Designing a nanobody against a Blautia DUF3788 protein

Our target is a DUF3788 family protein from Blautia, or possibly one domain of it. The site we care about combines a beta strand near its amino terminus with a largely hydrophobic helix face.

Here is the target: MQVYFITLVVIGRKEMREAELLIPLCSDYVQTVFKNTKVGNGQKWLMIEGRDREILQDVFSLLQLRIGK

And here is the starting nanobody: QVQLVESGGGLVQPGGSLRLSCAASGFTDSSNTMGWFRQDPGKEREFVAALNVIVALMAYADSVKGRFTISRDNAKNTLYLQMNNPKPEDTAVYYCARDNEDSYYFTPSSYNYWGQGTQVTVSS

Predicted complex (target, then binder):
């Protein structure tokens, strides 16, 4: 069974540099979303959707930069 | 004492709609993932949908995407499943579940708490 997910990941000013170092290790899709998302008020608001566990793992890695610290 | 109680099940015609509710009580935090599963007799529980409002994540089985919508009223501590355009194959017992570990595997084994279930029957 395939599962479809949608999530919104916010990368703020405080975690932006760490996010830029992490992104090259993420899937091609997440790298593309990051590249194409413009900075607004010092933040990137990443709309991420998919079915792949790899993409979901990338989402969790990015969320840890903001939540888990 | 933690508890999940489903309601809203019943008989619905194909193309109609039905809304399931899951009232949660006794939980000490509101940040965890909740979801809906369903089960036919003799089969394993099947993932339907999940929601975590803290990380703004919604997940759906492909079989219900575009027809079912998961939502939560945090003030009432109630999870909903809006079932639009139901089909006979959606007939099942529907269970509310909670994943306190926020594992996001969307499998029955990753959920810690379960309701008693509510029967949904879609007439053919």
């Amino acid at each position: 069974m395939q599962v479809y997910f949608i999530t919104l990941v916010v990368i703020g000013r405080k975690e932006m540099r760490e996010a830029e170092l992490l992104i090259p290790l993420c899937s091609d899709y997440v790298q593309t979303v990051f590249k194409n998302t413009k900075v607004g008020n010092g933040q990137k608001w990443l709309m991420i959707e998919g079915r792949d566990r790899e993409i979901l793992q990338d989402v969790f890695s990015l969320l840890q930069l903001r939540i888990g610290k | 004492q933690v508890q999940l109680v489903e309601s809203g099940g019943g008989l619905v015609q194909p193309g109609g709609s039905l809304r399931l509710s899951c009232a949660a009580s006794g939980f000490t935090d509101s940040s965890n993932t909740m979801g809906w599963f369903r089960q036919d007799p003799g089969k394993e529980r099947e993932f339907v949908a999940a929601l975590n409002v803290i990380v703004a994540l919604m997940a759906y089985a492909d079989s219900v995407k575009g027809r079912f919508t998961i939502s939560r009223d945090n003030a009432k501590n109630t999870l909903y499943l809006q079932m639009n355009n139901p089909k006979p194959e959606d007939t099942a017992v529907y269970y509310c579940a909670r994943d306190n570990e926020d594992s996001y595997y969307f499998t029955p084994s990753s959920y810690n708490y379960w309701g008693q279930g509510t029967q949904v029957t879609v007439s053919s």

Residues are numbered sequentially along each chain, without an antibody numbering scheme. Every structure and binding effect I describe is computed rather than measured.

At the start, binder Met58, Tyr60 and Asp62 pair backbone to backbone with target Ile6, Tyr4 and Gln2. The binder's CDR2 loop also reaches target Leu63 on the helix, while CDR3 meets target Arg53, Leu56 and Phe60. Each variant is built from, and compared with, the best design so far, which I call the parent sequence.

We begin in CDR3 with Tyr104→Phe/Phe106→Ile. Tyr104 makes a backbone hydrogen bond to target Arg53 and rests on target Phe60, while Phe106 lies against target Val3 and Leu56. The pair is likely a setback, and the parent sequence stays. The variant has no reliable placement on the target, so we cannot tell whether the lost hydroxyl or the lost ring matters more.

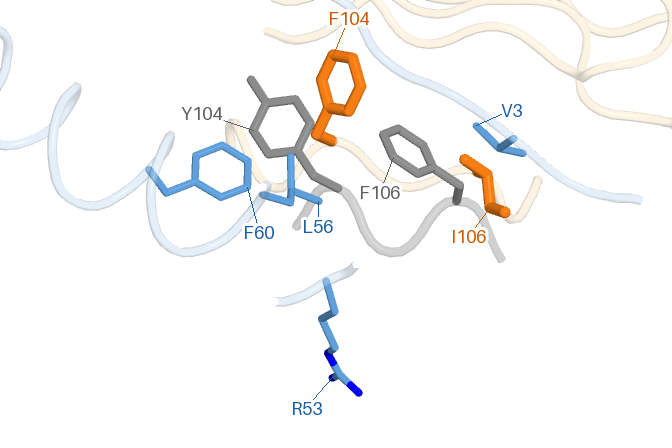
Tyr104→Phe/Phe106→Ile is shown with old side chains in gray, new ones in orange, and target Val3, Arg53, Leu56 and Phe60 in blue. Only one of the repeated predictions is pictured each time, with dashes for its possible hydrogen bonds; some don't hold up in repeat predictions, and the text doesn't count them.

Next comes Leu57→Trp/Tyr105→Glu. Leu57, in CDR2, touches target Thr7, and Tyr105 leans on target Arg53. The computed verdict is detrimental, so neither is kept. No dependable complex emerges. Tryptophan may be too bulky beside the strand, but its effect cannot be separated from the glutamate's.

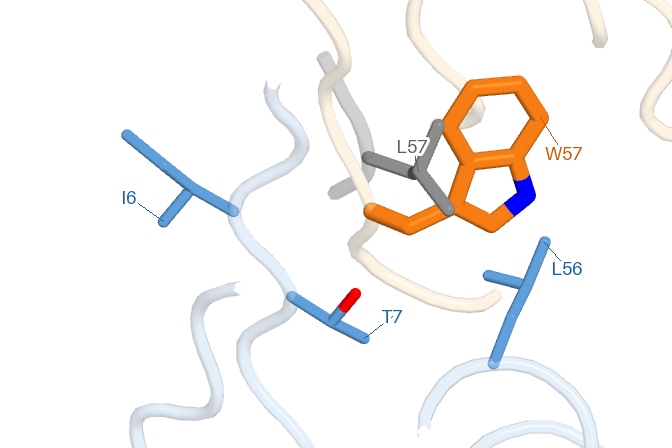
Leu57→Trp is shown beside target Ile6, Thr7 and Leu56.

Now take Tyr104→Gly/Tyr105→Gln. Both tyrosines contact target Arg53, and the first also meets target Phe60. The predicted effect on affinity is strongly beneficial, and this becomes the parent sequence. Gly104 only grazes target Leu56 and Phe60, and Gln105 hydrogen bonds to Arg53. Over in CDR2, Ile54 gains contact with target Leu63 and Ile67, and Val55 pairs its backbone with target Leu8. Perhaps a slimmer, more flexible CDR3 lets the whole binder settle better, though neither substitution can take the credit alone.

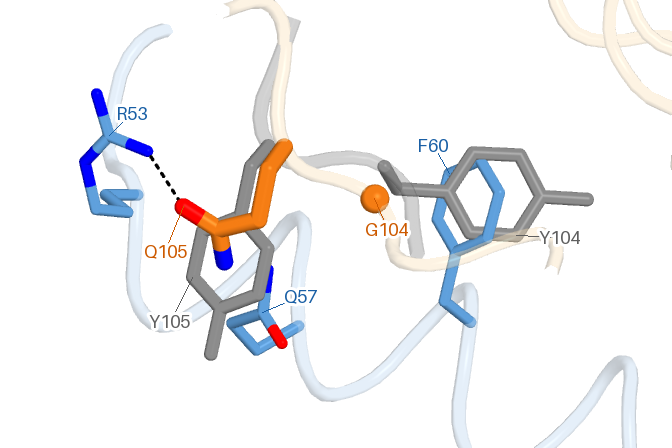
Tyr104→Gly/Tyr105→Gln is shown near target Arg53, Gln57 and Phe60, with the old binder laid onto the new pose.

Asn52→Leu changes a CDR2 residue that just brushes target Leu63. Predicted affinity is compromised, and we keep asparagine. The leucine reaches target Phe60, but binder Leu57 loses that same residue, and binder Val55 loses its hold on target Leu8 and Val9. The new hydrophobic contact seems to come at its neighbours' expense.

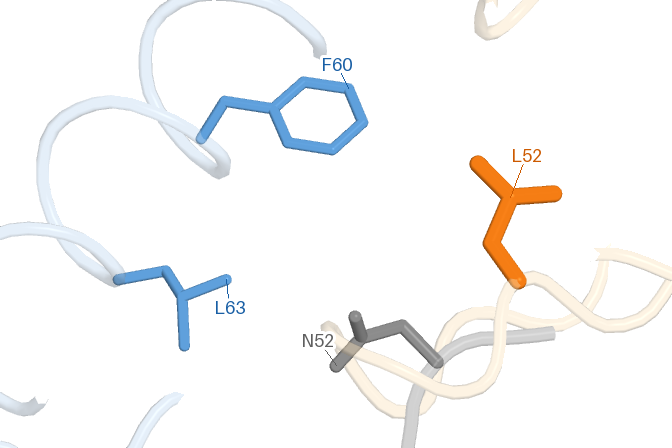
Asn52→Leu appears with target Phe60 and Leu63.

With Met58→Leu, we alter a binder residue that both pairs with the backbone of target Ile6 and nestles against it. This is likely a wash, and the parent sequence stands. Leucine keeps the hydrogen bond and gives up the packing, while binder Glu46 and Ala61 pick up target Met1. The backbone pairing may matter more here than the choice between two similar side chains.

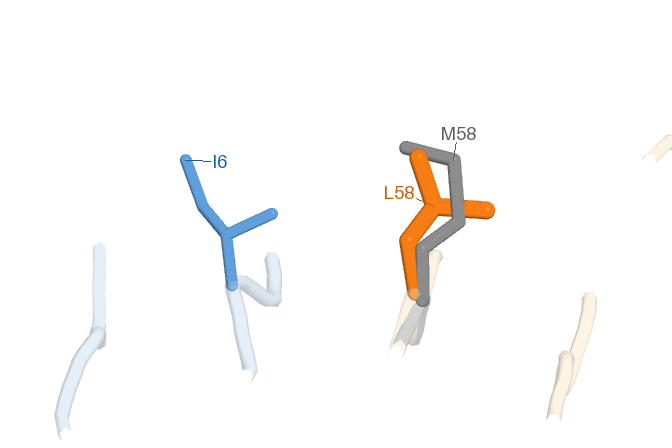
Met58→Leu is drawn next to target Ile6.

Back in CDR3, Ser103→Arg replaces a serine in glancing contact with target Phe60. The modelled verdict is inconsequential, so serine stays. Arg103 makes a backbone hydrogen bond to target Gln57, and binder Glu46 gains target Met1, but binder Ile54 loses target Ile67. The gains and the loss plausibly cancel.

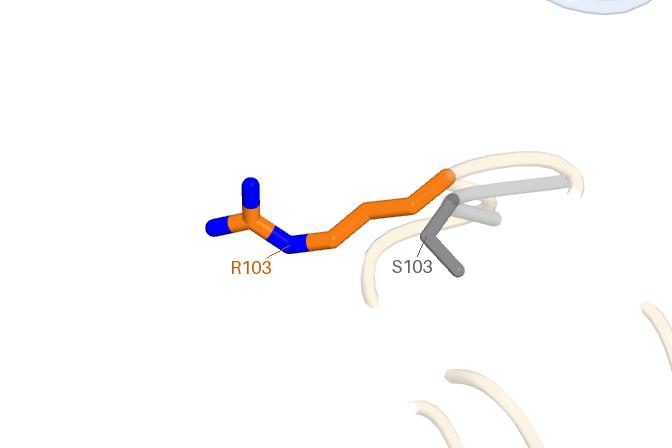
Ser103→Arg is shown with no target residue near enough to draw.

Gly104→Tyr/Phe106→Thr restores a tyrosine where glycine skims target Leu56 and Phe60, and replaces the ring lying on target Val3 and Leu56. The expected effect on affinity is severely detrimental, and both are dropped. The binding geometry becomes uncertain. Renewed bulk at 104, lost hydrophobic surface at 106, or both could be responsible.

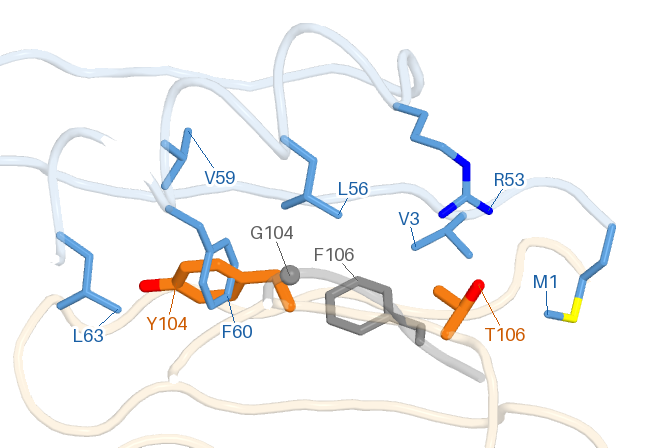
Gly104→Tyr/Phe106→Thr is overlaid on the earlier pose, among target residues including Val3, Arg53, Leu56 and Phe60.

Consider Val55→Glu. This CDR2 valine makes backbone hydrogen bonds with target Thr7 and Leu8, and sits against target Val9 and Leu63. Modelled affinity is badly compromised, so valine remains. The variant cannot be placed with confidence. A reasonable inference is that a carboxylate pays too much to shed its water between these hydrophobic side chains.

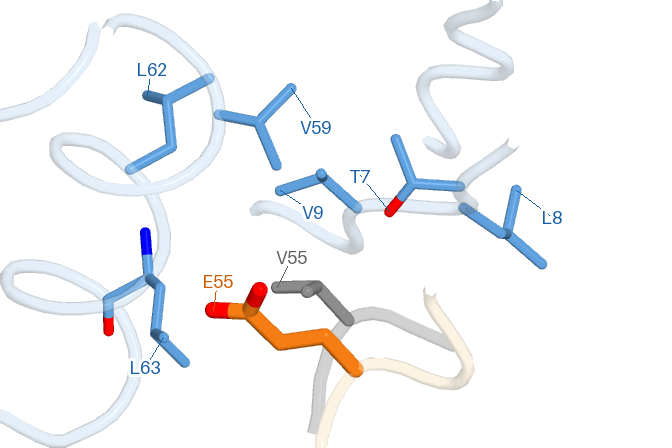
Val55→Glu is overlaid on the earlier pose, near target Thr7, Leu8, Val9, Val59, Leu62 and Leu63.

Val55→Asp/Ala56→Gln changes that same valine along with its neighbour, which lightly touches target Ile6, Thr7 and Leu8. This is likely a major setback, and the parent sequence is unchanged. Again there is no trustworthy arrangement to inspect. The result fits a dislike of negative charge at binder position 55, although the glutamine may contribute.

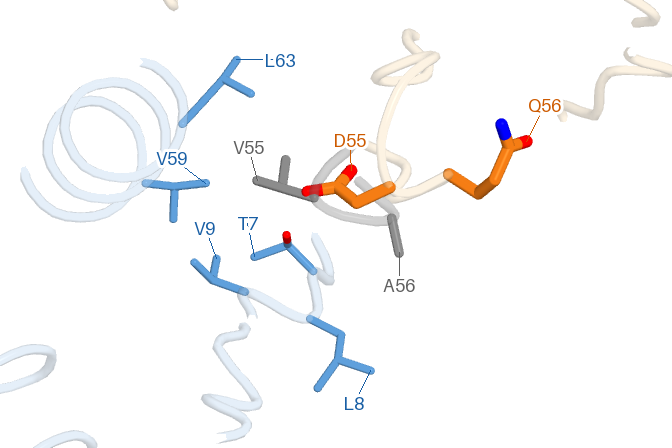
Val55→Asp/Ala56→Gln is superimposed on the earlier pose, with target Thr7, Leu8, Val9, Val59 and Leu63.

In CDR3, Asp102→Asn alters a residue lying against target Phe60 and Leu63. The computed verdict is beneficial, and we carry it forward in the parent sequence. Asparagine keeps both contacts, while binder Asn52 now settles on target Leu63 and binder Ala61 on target Met1. Since the shape hardly changes, the likely advantage is the removal of a charge from a hydrophobic surface.

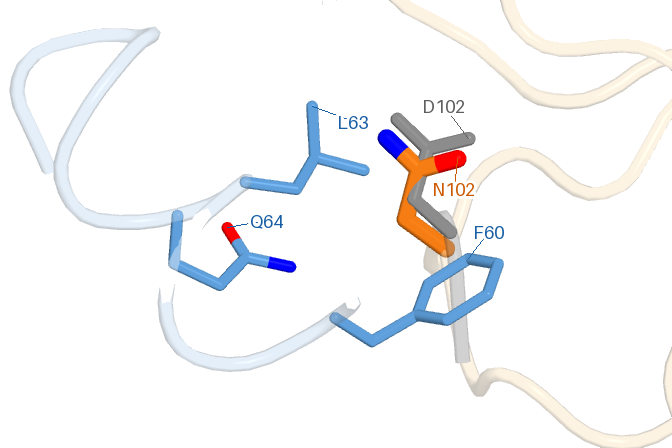
Asp102→Asn appears beside target Phe60, Leu63 and Gln64.

Then we have Gly104→Asn. In the current parent sequence, this glycine forms a backbone hydrogen bond with target Gln57. The predicted effect on affinity is strongly detrimental, so glycine stays. Asparagine lies against target Phe60 instead, binder Asn52 and Asn102 both lose target Leu63, and binder Val55 loses target Val9. This single substitution suggests that a side chain at 104 disturbs the seating of both loops.

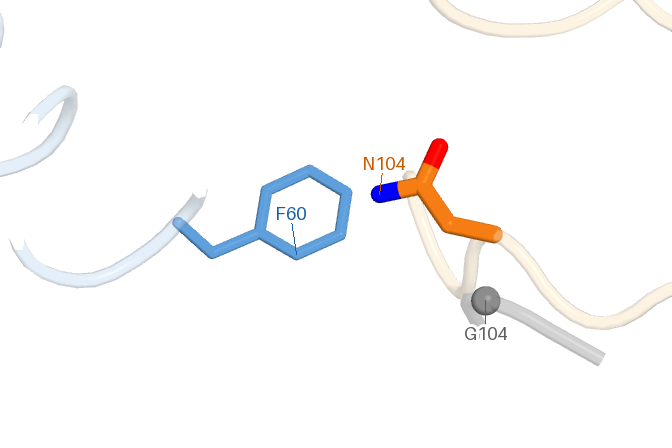
Gly104→Asn is shown by target Phe60, with the old binder laid onto the new pose.

Ser103→Tyr/Phe106→Arg replaces a serine that now has a backbone hydrogen bond to target Gln57, plus the phenylalanine on target Val3 and Leu56. Expected affinity is heavily compromised, and neither is retained. No clear binding mode is predicted. Arginine would plausibly suit that nonpolar patch poorly, but the added tyrosine could also be at fault.

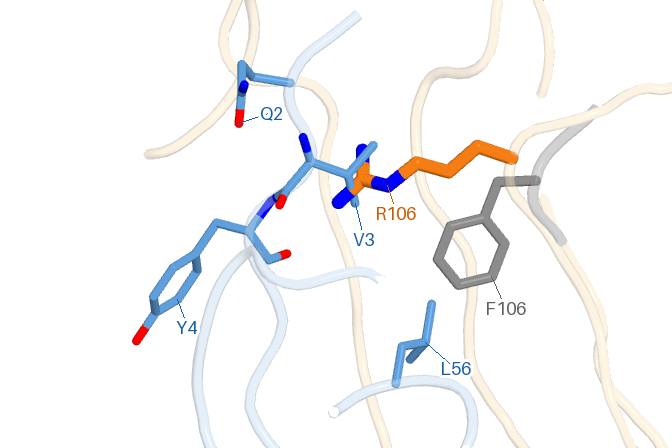
Phe106→Arg is overlaid on the earlier pose, near target Gln2, Val3, Tyr4 and Leu56.

Leu57→Val shortens a binder side chain that touches target Phe5 and Thr7 on the strand and Phe60 on the helix. It is likely a large setback, and we keep leucine. The modelled complex is too uncertain to read contacts from. Valine may be too short to span strand and helix, so hydrophobicity alone appears insufficient.

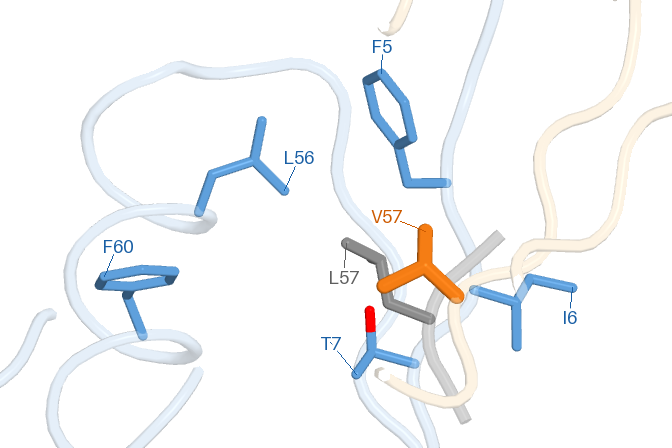
Leu57→Val is drawn among target Phe5, Ile6, Thr7, Leu56 and Phe60.

Met58→Asn/Asn102→Gly involves both loops. Met58 pairs with the backbone of target Ile6, and Asn102 rests on target Phe60 and Leu63. The predicted verdict is severely detrimental, leaving the parent sequence in place. We get no convincing placement. Asparagine generally favors strands less than methionine does, and glycine has no side chain to offer the helix, so either could explain it.

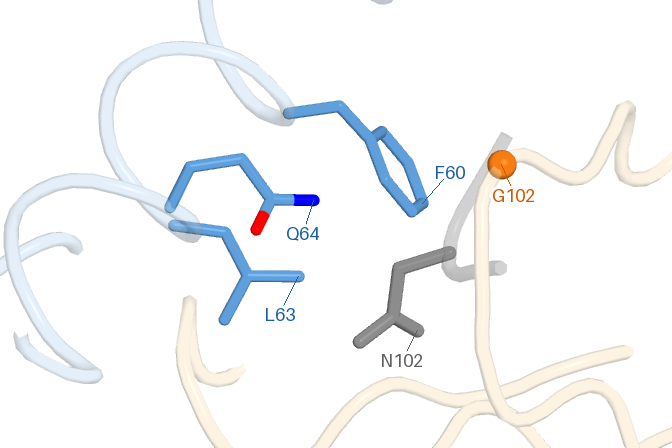
Asn102→Gly is superimposed on the earlier pose, beside target Phe60, Leu63 and Gln64.

Val55→Ile adds one carbon to the binder side chain between target Val9 and Leu63. The expected effect on affinity is beneficial, and this becomes the parent sequence. Isoleucine preserves those contacts and the backbone hydrogen bonds with target Thr7 and Leu8, while binder Phe106 gains target Phe60. It probably fills the space more fully while keeping valine's strand-friendly branching.

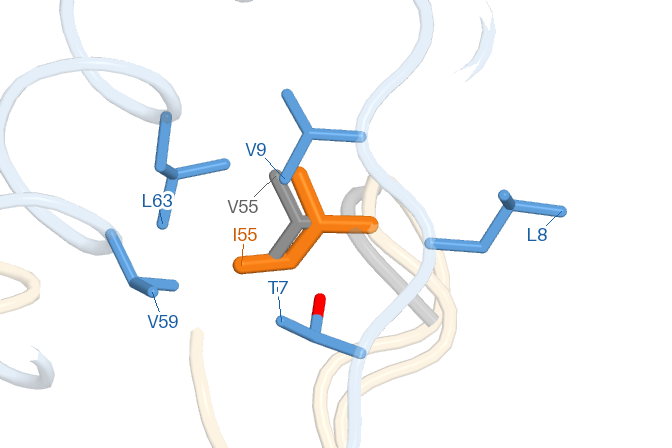
Val55→Ile appears with target Thr7, Leu8, Val9, Val59 and Leu63.

Thr33→Arg/Met58→Trp changes a CDR1 threonine that scarcely reaches target Phe60, and the methionine that pairs with and rests against target Ile6. Predicted affinity is greatly compromised, and both are set aside. Arg33 finds no lasting contact, while Trp58 keeps the backbone bond. The pairing with target Leu8 shifts from binder Ile55 to Ala56, Ile55 meets target Phe60, and binder Ile54 loses target Leu63 and Ile67. CDR2 seems to slip along the strand, though we cannot say which substitution drives it.

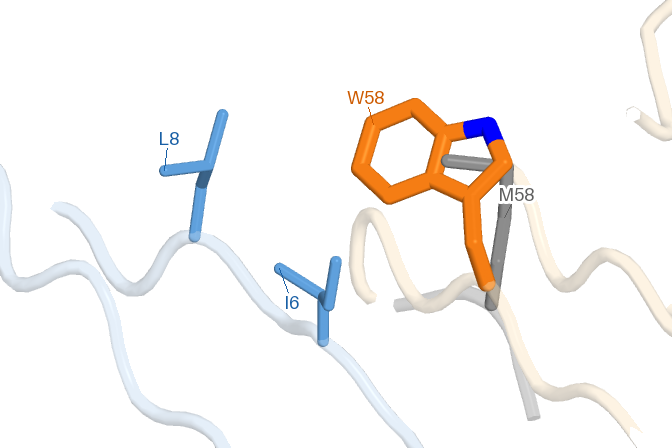
Met58→Trp is shown near target Ile6 and Leu8.

The best design overall therefore carries Val55→Ile/Asp102→Asn/Tyr104→Gly/Tyr105→Gln. It is predicted to bind far better than the starting nanobody, and its interface is modelled with confidence.

Here is its sequence: QVQLVESGGGLVQPGGSLRLSCAASGFTDSSNTMGWFRQDPGKEREFVAALNVIIALMAYADSVKGRFTISRDNAKNTLYLQMNNPKPEDTAVYYCARDNENSGQFTPSSYNYWGQGTQVTVSS

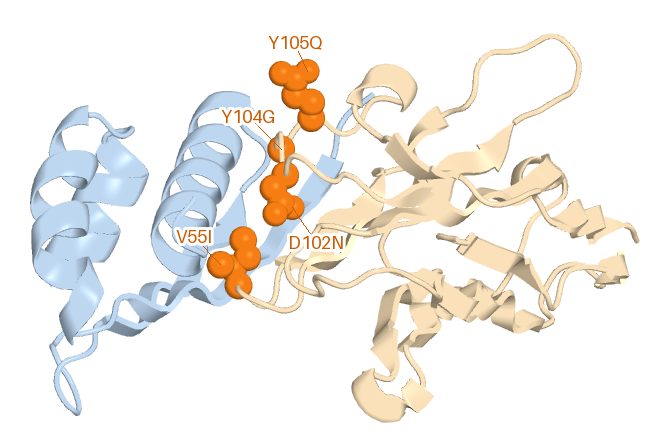
The whole final complex is shown with the target in pale blue, the binder in pale orange, and side chains that differ from the start as orange spheres.

So what does this target want from a binder? The predictions favor backbone pairing along its amino-terminal strand, with binder positions 55, 58, 60 and 62 meeting target Leu8, Ile6, Tyr4 and Gln2, supported by a salt bridge from binder Asp62 to target Arg51. Methionine and leucine serve about equally at 58. Between strand and helix, they favor well-fitted hydrophobic side chains on the binder: isoleucine at 55, leucine at 57 and probably phenylalanine at 106, although that ring is never changed alone. Against the helix, they favor binder Ile54, neutral asparagines at 52 and 102, and glycine at 104, accompanied by glutamine at 105.

The same predictions argue against negative charge at binder positions 55 and 102, shortening 57 to valine, and adding bulk at 104. They also discourage reaching for target Phe60 when that new contact costs the binder its fit along the strand.